Researcher: The target is the lysine biosynthesis protein LysW from Streptomyces. The site mixes hydrophobic side chains with acidic loops and strand arginines, so a binder has to cover nonpolar surface without stranding charged groups away from water.

The target sequence is MDKVACAHCGQDWVRCYERKDTGRKFFLCPECESVWDLEDDLQEDTDMYLSEYLLTGDPAKDWEIITPCG

The starting minibinder, 82 residues long, is SNHALEEEFKRIAIENINLALAKSPKAAGMVQKIFIRKMPEVKEAMKMAKSGEISEREAARLIREATAEMEREFAEVMKRFQ

A model of the two together, with the target as the first chain:
């Protein structure tokens, strides 16, 4: 998989994750927790954070319910 | 306040994705999709109020309208997955 630098923070690579309960895939920068949906342009900035995207209501659960793609 | 309205918008979405998950993963995916489409409208309204482009009252109106529309769409999902 080609490496894509985080367009938001510039401090890490954007990586593919999947939420385990629904199977929905998305892209995430682990450093700033910015999220892109699958259809988004990774070269564009995003205004969505993991804590909003997943709708868990609990940031501790966010990392429990996702897994790296593939 | 507009922060409180944004928090209520998110709380409603969290409640509904939990209800949808109880029905099926597909229903939850539809709820999340609706939220992802509507959340930028709320964020834009708040940004415009912060910059002075619109008033705090107009931002509140836009956020409440987005919330009502989101709730209506959630209701349609729940009907589909009874």
């Amino acid at each position: 998989m080609d490496k894509v630098a985080c367009a938001h923070c510039g401090q890490d690579w954007v990586r593919c994750y999947e939420r385990k309960d629904t199977g929905r895939k998305f892209f995430l920068c682990p450093e700033c927790e910015s999220v892109w949906d699958l259809e988004d342009d990774l070269q564009e900035d995003t205004d969505m954070y993991l804590s909003e995207y997943l709708l868990t209501g609990d940031p501790a659960k966010d990392w429990e319910i996702i897994t790296p793609c593939g | 306040s507009n922060h409180a309205l944004e928090e209520e918008f998110k709380r409603i979405a969290i409640e509904n994705i939990n209800l949808a998950l109880a029905k099926s993963p597909k229903a939850a995916g539809m709820v999340q999709k609706i939220f992802i489409r509507k959340m930028p409208e709320v964020k834009e309204a708040m940004k415009m109020a912060k910059s002075g482009e619109i008033s705090e009252r107009e931002a509140a109106r836009l956020i409440r309208e987005a919330t009502a529309e989101m709730e209506r769409e959630f209701a349609e999902v729940m009907k589909r997955f009874q």

Modeller: All the structures and outcomes here are computed from models of the interface, not measured. Every mutation is in the binder, and each design is made from, and compared with, the best design so far.

Researcher: In helix 1, binder Ile17 rests against target Leu55. Is p.Ile17Gln harmful or helpful?

Modeller: Very helpful, the prediction says, and it is carried forward. Gln17 still touches target Leu55, and binder Gln32 now packs against target Tyr53 and Leu55. Perhaps losing the branch near the backbone lets the neighbouring helix settle closer.

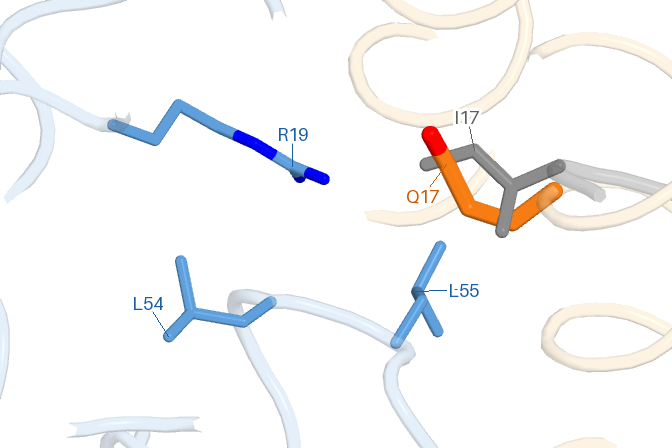
The p.Ile17Gln site, with the old side chain gray, the new one orange, and target Arg19, Leu54 and Leu55 blue. Each close-up shows one of several predicted models, with close polar atoms joined by dashes; a bond that most other predictions lack is treated as absent in the text.

Researcher: Binder Gln17 touches target Leu55, while Pro40 in binder helix 2 has no steady partner. Is the binder worse after p.Gln17Phe with p.Pro40Lys?

Modeller: No, it is predicted to bind better, and both mutations stay. Phe17 spans target Arg19, Thr22 and Leu55, while Lys40 forms a salt bridge with target Asp40. The broad ring, the charge pair or both could be responsible.

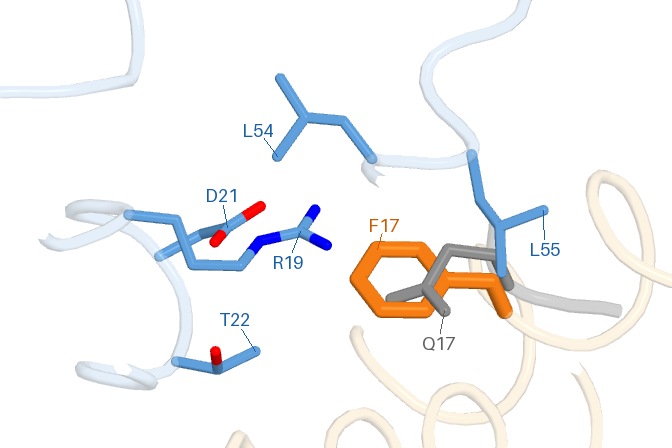
The p.Gln17Phe site beside target Arg19, Thr22 and Leu55.

Researcher: Binder Lys43 in helix 2 contacts target Asp47, hydrogen-bonds to its backbone and pairs with target Glu52. Is binding up, down or flat after p.Lys43Gln?

Modeller: Flat in the model, so Lys43 stays. Glutamine keeps the contacts with target Asp47 and gives up the salt bridge, which suggests that this charge pair adds little.

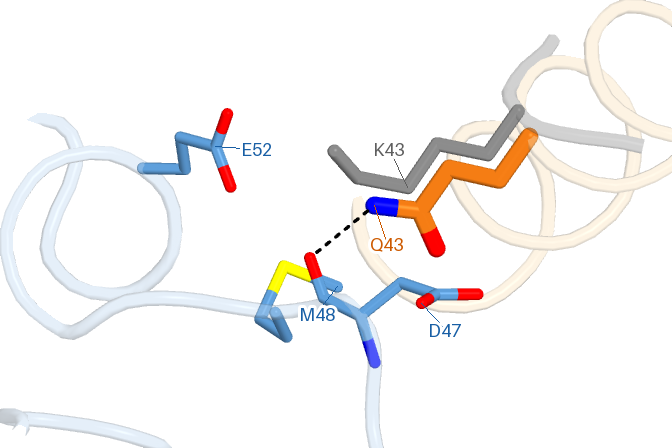
The p.Lys43Gln site with target Asp47, Met48 and Glu52.

Researcher: Binder Ile14 in helix 1 touches target Leu55 and Gly57, and binder Phe35 in helix 2 touches target Glu52 and Leu55. Which way does binding move with p.Ile14Gln plus p.Phe35Leu?

Modeller: Sharply downward, by prediction. Both new residues reach target Leu55, and Gln14 hydrogen-bonds to the backbone of target Thr56. However, binder Ala13, Phe17 and Gln32 all lose that leucine. Its enclosure seems to loosen, though neither mutation can be blamed alone.

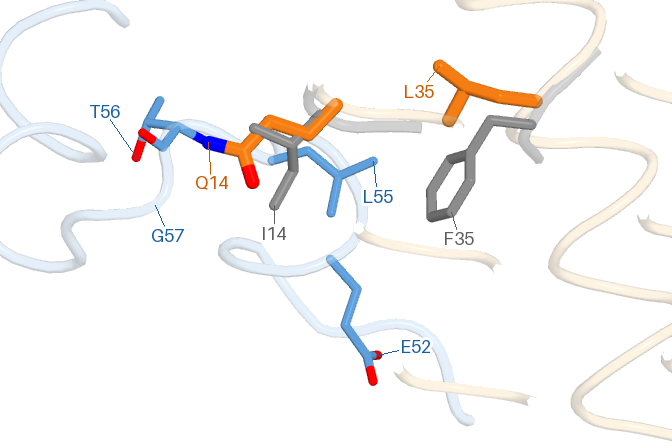
The p.Ile14Gln and p.Phe35Leu sites with target Glu52, Leu55, Thr56 and Gly57.

Researcher: Binder Phe17 covers target Arg19, Thr22 and Leu55. Binder Gln32, in helix 2, lies against target Arg19, Tyr53 and Leu55, hydrogen-bonding to the arginine and the tyrosine's backbone. Does p.Phe17Leu with p.Gln32Ser harm or help?

Modeller: It does great harm to predicted binding. Leu17 keeps only target Leu55, and Ser32 merely grazes target Arg19 and Arg24. Both replacements are probably too small to bridge the same distances.

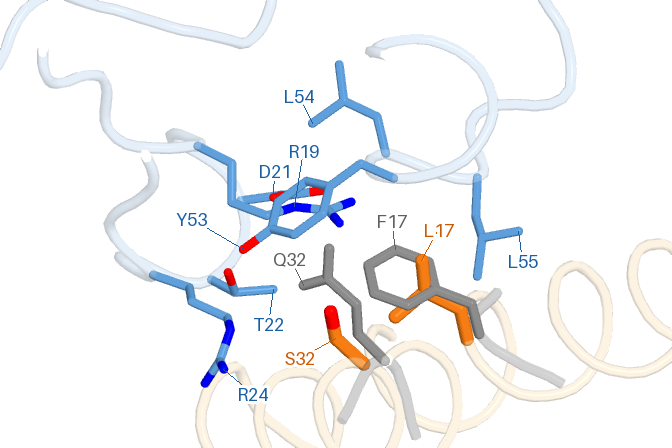
The p.Phe17Leu and p.Gln32Ser sites near target Arg19, Thr22, Arg24, Tyr53 and Leu55.

Researcher: Binder Ile14 meets target Leu55 and Gly57, and Ile36 in binder helix 2 meets target Tyr53. Do p.Ile14Arg and p.Ile36Arg together make a worse binder?

Modeller: Yes, it is expected to bind far worse. Arg14 retains only target Leu55. Arg36 touches target Met48 and Tyr53 and forms salt bridges with target Asp37 and Asp40, but binder Gln32 loses its hydrogen bond to target Arg19. The new charge pairs apparently cannot offset the disturbance.

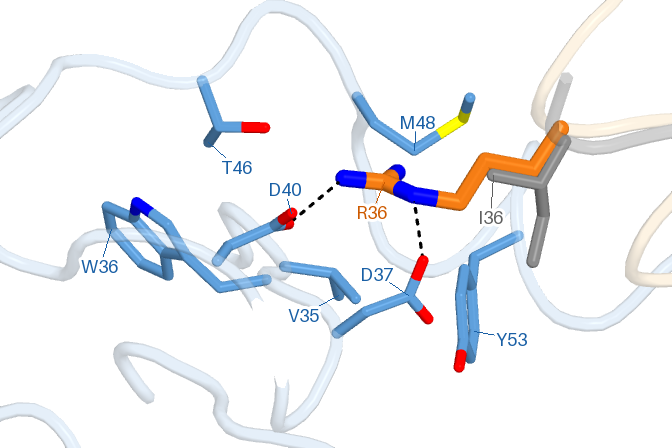
The p.Ile36Arg site among target Asp37, Asp40, Met48 and Tyr53.

Researcher: And p.Ile36Arg alone, replacing the isoleucine against target Tyr53: up, down or flat?

Modeller: Far down in the prediction, so this mutation is enough to do the damage. The same salt bridges form, plus a hydrogen bond to target Thr46, and binder Gln32 again loses its bond to target Arg19. That loss, or the cost of partly burying a charge, may outweigh the added contacts.

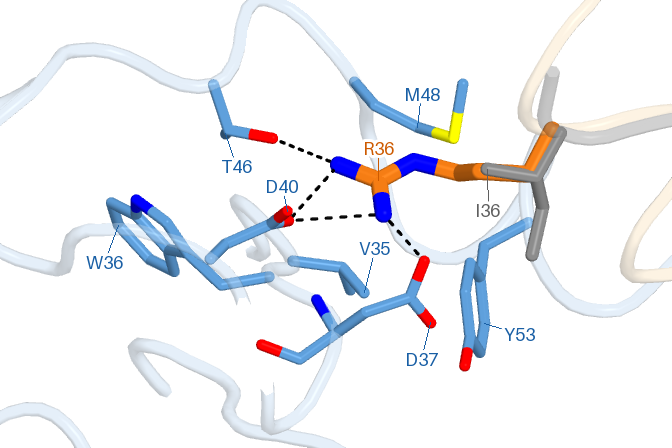
The p.Ile36Arg site with target Asp37, Asp40, Thr46 and Tyr53.

Researcher: Binder Leu21 in helix 1 touches target Asp21, and binder Gln32 links target Arg19 and Tyr53. What direction does binding take with p.Leu21Lys and p.Gln32Arg?

Modeller: Steeply downward, as computed. The binder cannot be placed reliably, so there are no new contacts to interpret. An arginine near target Arg19 and Arg24 might be repelled, but that is conjecture.

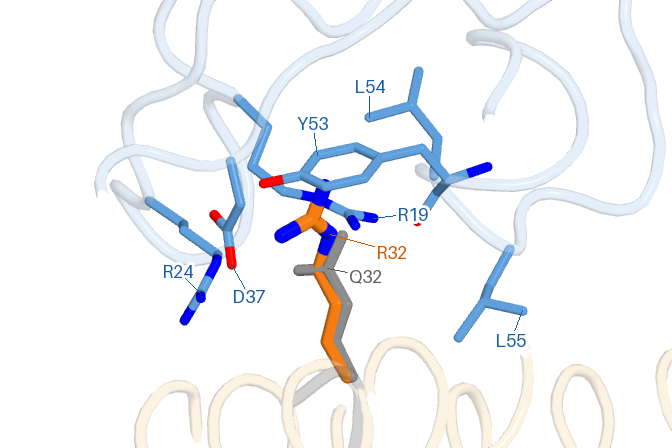
The p.Gln32Arg site, with the variant laid onto the earlier design's pose, near target Arg19, Arg24 and Tyr53.

Researcher: Binder Phe35 lies against target Glu52 and Leu55. Is p.Phe35Ile harmful or helpful?

Modeller: Very harmful, according to the model. Ile35 only brushes target Leu55. Binder Lys10 and Met39 pick up that leucine, but binder Ala13, Phe17 and Gln32 lose it, so this particular shape seems to rearrange the surrounding packing unfavorably.

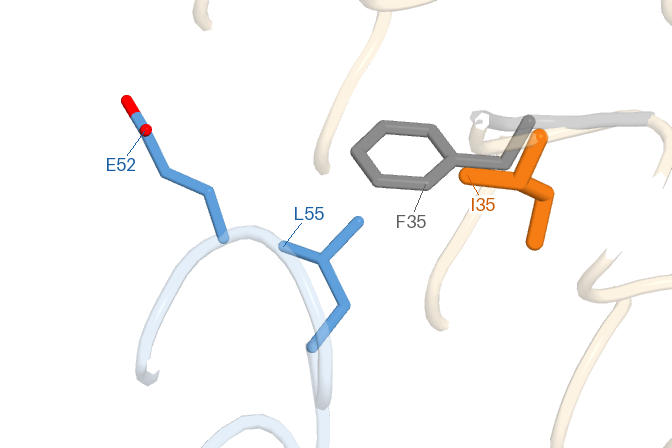
The p.Phe35Ile site facing target Glu52 and Leu55.

Researcher: Binder Ala13 in helix 1 touches target Leu55, and binder Phe17 covers target Arg19, Thr22 and Leu55. Is the design worse after p.Ala13Val with p.Phe17Trp?

Modeller: Yes, its modelled binding is much worse. Val13 keeps the leucine, but Trp17 leaves it and lies on target Arg19, Asp21 and Thr22. Binder Gln32 also loses packing against target Tyr53 and Leu55. The combined bulk may crowd this pocket.

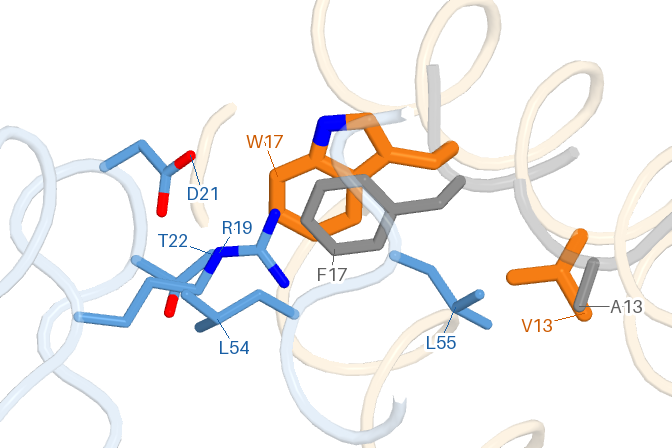
The p.Ala13Val and p.Phe17Trp sites with target Arg19, Asp21, Thr22 and Leu55.

Researcher: Binder Gln32 and Ile36 both contact target Tyr53, and the glutamine also bonds to target Arg19. Up, down or flat after p.Gln32Tyr with p.Ile36Phe?

Modeller: Down by a wide margin in the prediction, with no dependable binding arrangement. Two aromatic rings a helical turn apart may not fit here, though there are no contacts to confirm it.

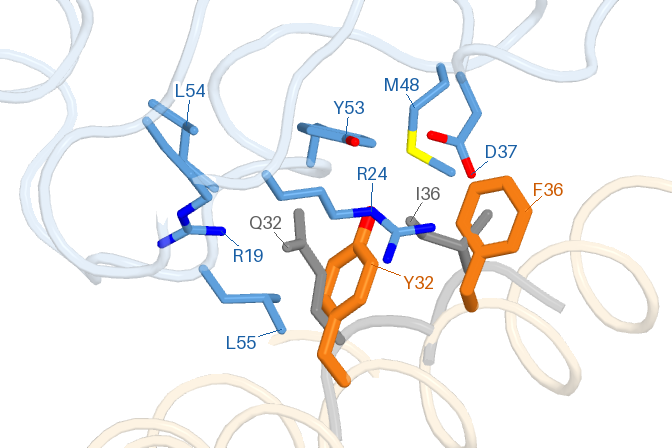
The p.Gln32Tyr and p.Ile36Phe sites near target Arg19, Met48 and Tyr53.

Researcher: Binder Glu15 in helix 1 has no steady partner, whereas binder Gln32 hydrogen-bonds to target Arg19 and Tyr53. Which way does binding go with p.Glu15Ile plus p.Gln32Leu?

Modeller: Strongly downward, as modelled. Ile15 also makes no lasting contact, and Leu32 touches only target Arg24. Leucine's side chain cannot hydrogen-bond, which makes position 32 the likelier cause, although it isn't isolated.

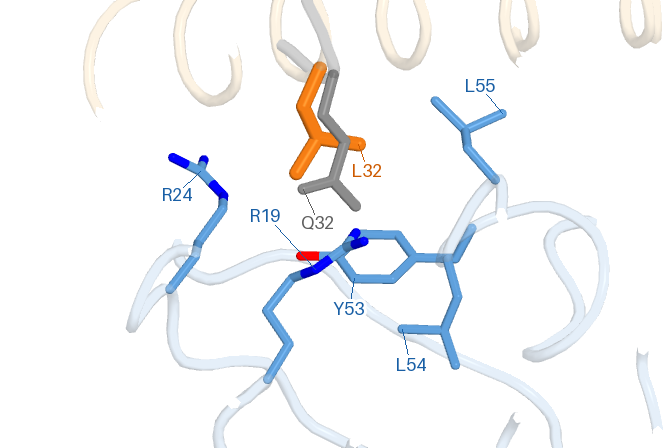
The p.Gln32Leu site beside target Arg19, Arg24 and Tyr53.

Researcher: Does p.Phe35Val, removing the ring that touches target Glu52 and Leu55, harm or help?

Modeller: Neither, by prediction, so Phe35 stays. Val35 touches target Leu55, and binder Asn18 gains a hydrogen bond to that residue's backbone. Binder Ala13 loses the leucine, but Phe17 and Gln32 keep it, which may limit the cost. The contacts don't explain why valine allows this and isoleucine doesn't.

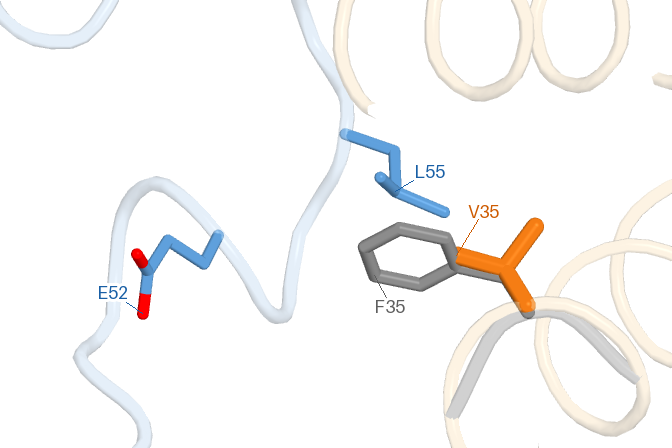
The p.Phe35Val site facing target Glu52 and Leu55.

Researcher: Binder Gln32 bridges target Arg19 and Tyr53, and Met39 in binder helix 2 rests on target Met48. Is the binder worse with p.Gln32Asn and p.Met39Arg?

Modeller: Yes, it is predicted to bind worse. Asn32 keeps only the backbone bond to target Tyr53. Arg39 forms salt bridges with target Asp47 and Glu52 and takes over binder Lys43's bond to the aspartate's backbone. The shorter amide probably lacks reach, while the arginine partly replaces existing contacts.

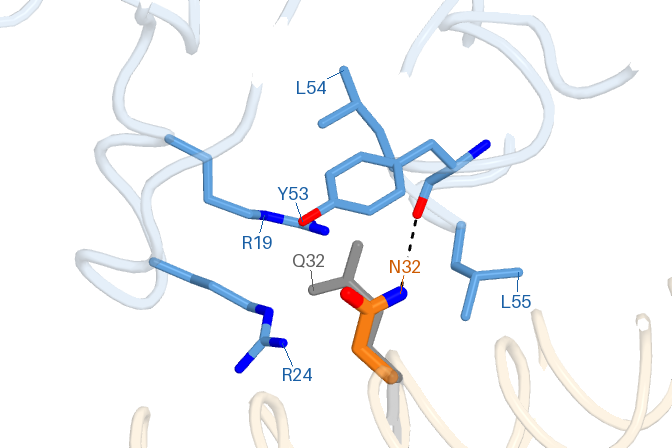
The p.Gln32Asn site with target Arg19, Tyr53 and Leu55.

Researcher: Take p.Gln32Lys with p.Ile36Phe, replacing both binder residues that lie against target Tyr53. Up, down or flat?

Modeller: Far down, as computed, and the binder's placement is too uncertain to read. Lysine cannot accept a hydrogen bond from target Arg19 and might repel it, but the phenylalanine could contribute too.

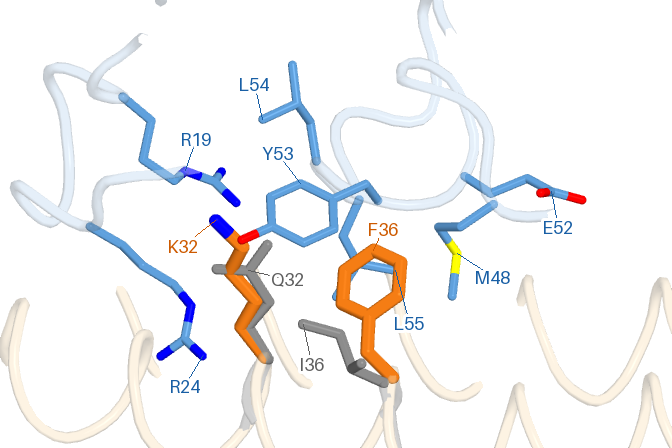
The p.Gln32Lys and p.Ile36Phe variant laid onto the earlier design's pose, near target Arg19, Met48 and Tyr53.

Researcher: Binder Ile14 contacts target Leu55 and Gly57, and Lys33 in binder helix 2 just grazes target Arg24. In which direction do p.Ile14Val and p.Lys33Ile shift binding?

Modeller: No real shift is predicted, and neither is kept. Val14 preserves both contacts, and Ile33 lies against target Arg24. A smaller hydrophobic residue appears adequate at 14, at least in this pairing.

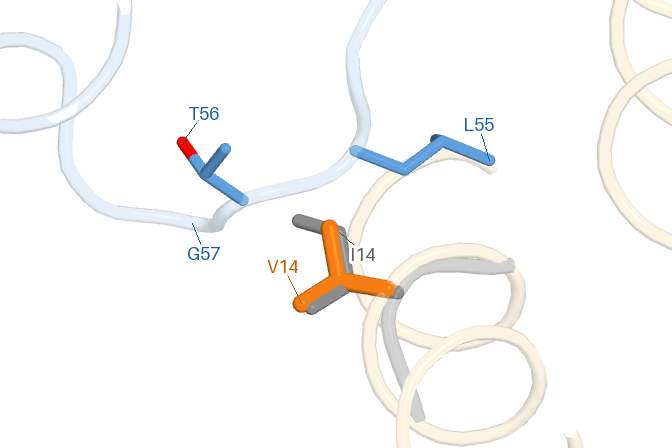
The p.Ile14Val site beside target Leu55, Thr56 and Gly57.

Researcher: Binder Gly29 in helix 2 skims target Thr22 and Arg24, and binder Lys33 hardly reaches that arginine. Is p.Gly29Asp with p.Lys33Asp harmful or helpful?

Modeller: Helpful, the model indicates, and both are carried forward. Each aspartate forms a salt bridge with target Arg24, and binder Gln32 trades packing against target Tyr53 for that arginine. Matching its charge seems to outweigh placing binder Asp33 near target Asp37, though the credit belongs to the pair.

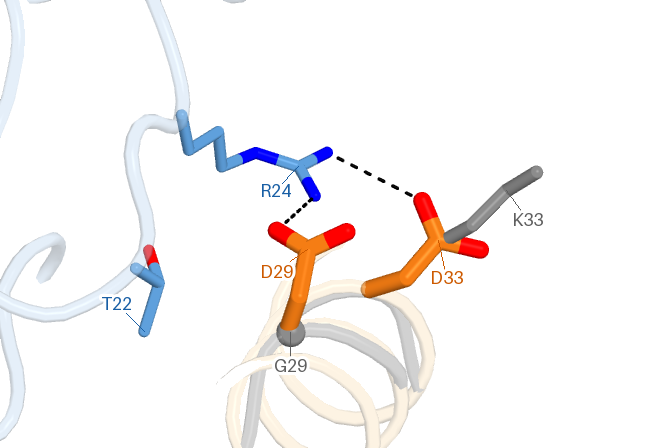
The p.Gly29Asp and p.Lys33Asp sites with target Thr22 and Arg24.

Researcher: Binder Ala13 sits against target Leu55. Does p.Ala13Lys give a worse binder than the best design so far?

Modeller: Yes, expected binding is far worse. Lys13 touches the leucine and hydrogen-bonds to the backbone of target Leu54, but brings its positive charge near target Arg19. Binder Phe17 also loses target Leu55. Repulsion and crowding are both plausible.

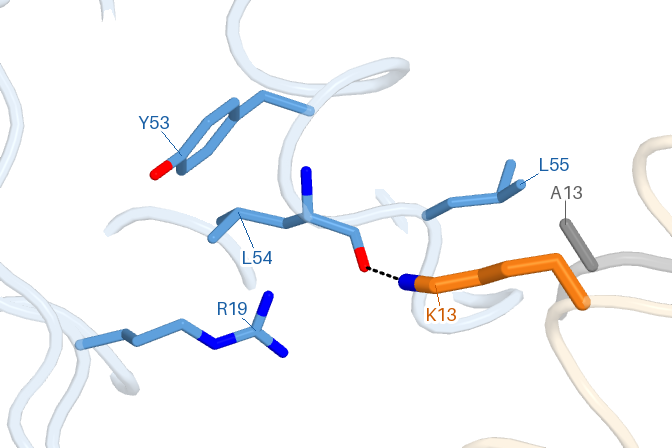
The p.Ala13Lys site near target Arg19, Leu54 and Leu55.

Researcher: Binder Leu21 touches target Asp21. Is binding up, down or flat after p.Leu21Val?

Modeller: Flat in the prediction, so Leu21 stays. Val21 has no steady partner, and binder Phe17 loses target Thr22, suggesting that these contacts matter little.

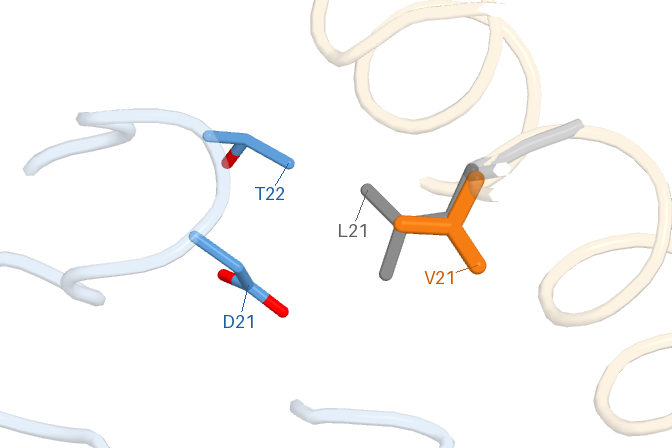
The p.Leu21Val site with target Asp21 and Thr22.

Researcher: Which design is best overall?

Modeller: The one carrying p.Ile17Phe, p.Gly29Asp, p.Lys33Asp and p.Pro40Lys relative to the start. It is predicted to bind far better than the starting design, and its interface is modelled with confidence.

Its sequence is SNHALEEEFKRIAIENFNLALAKSPKAADMVQDIFIRKMKEVKEAMKMAKSGEISEREAARLIREATAEMEREFAEVMKRFQ

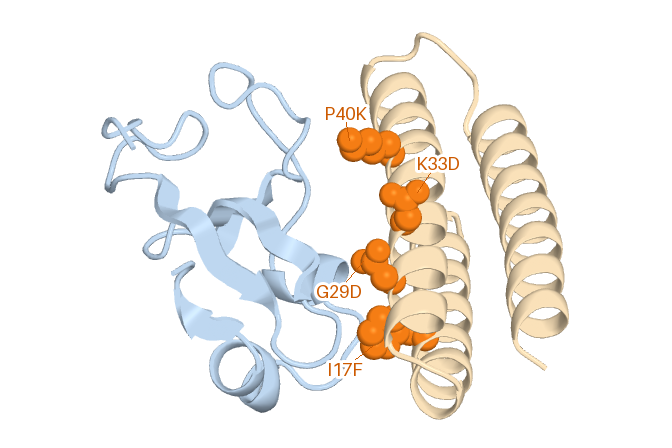
The whole final complex, with the target pale blue, the binder pale orange and side chains that differ from the start as orange spheres.

Researcher: What does this target want from a binder?

Modeller: The predictions favor a snug enclosure of target Leu55 by binder positions 13, 14, 17, 32 and 35. That means a small alanine at 13, isoleucine or perhaps valine at 14, and phenylalanine at 17, where glutamine also beats isoleucine. Position 35 accepts phenylalanine or valine, but not isoleucine.

They also favor binder Gln32, whose amide links target Arg19 to the backbone of target Tyr53. Every design replacing it fares worse, though each carries another mutation too. Nearby, binder Ile36 suits the tyrosine. Around this core, the favored charges are binder Asp29 and Asp33 facing target Arg24, and possibly binder Lys40 facing target Asp40. Binder positions 21 and 43 look more forgiving.

The predictions argue against lysine at 13, added bulk at 13 and 17 together, and arginine at 36. Extra salt bridges do not appear to pay when they disturb the central packing or hydrogen bonds.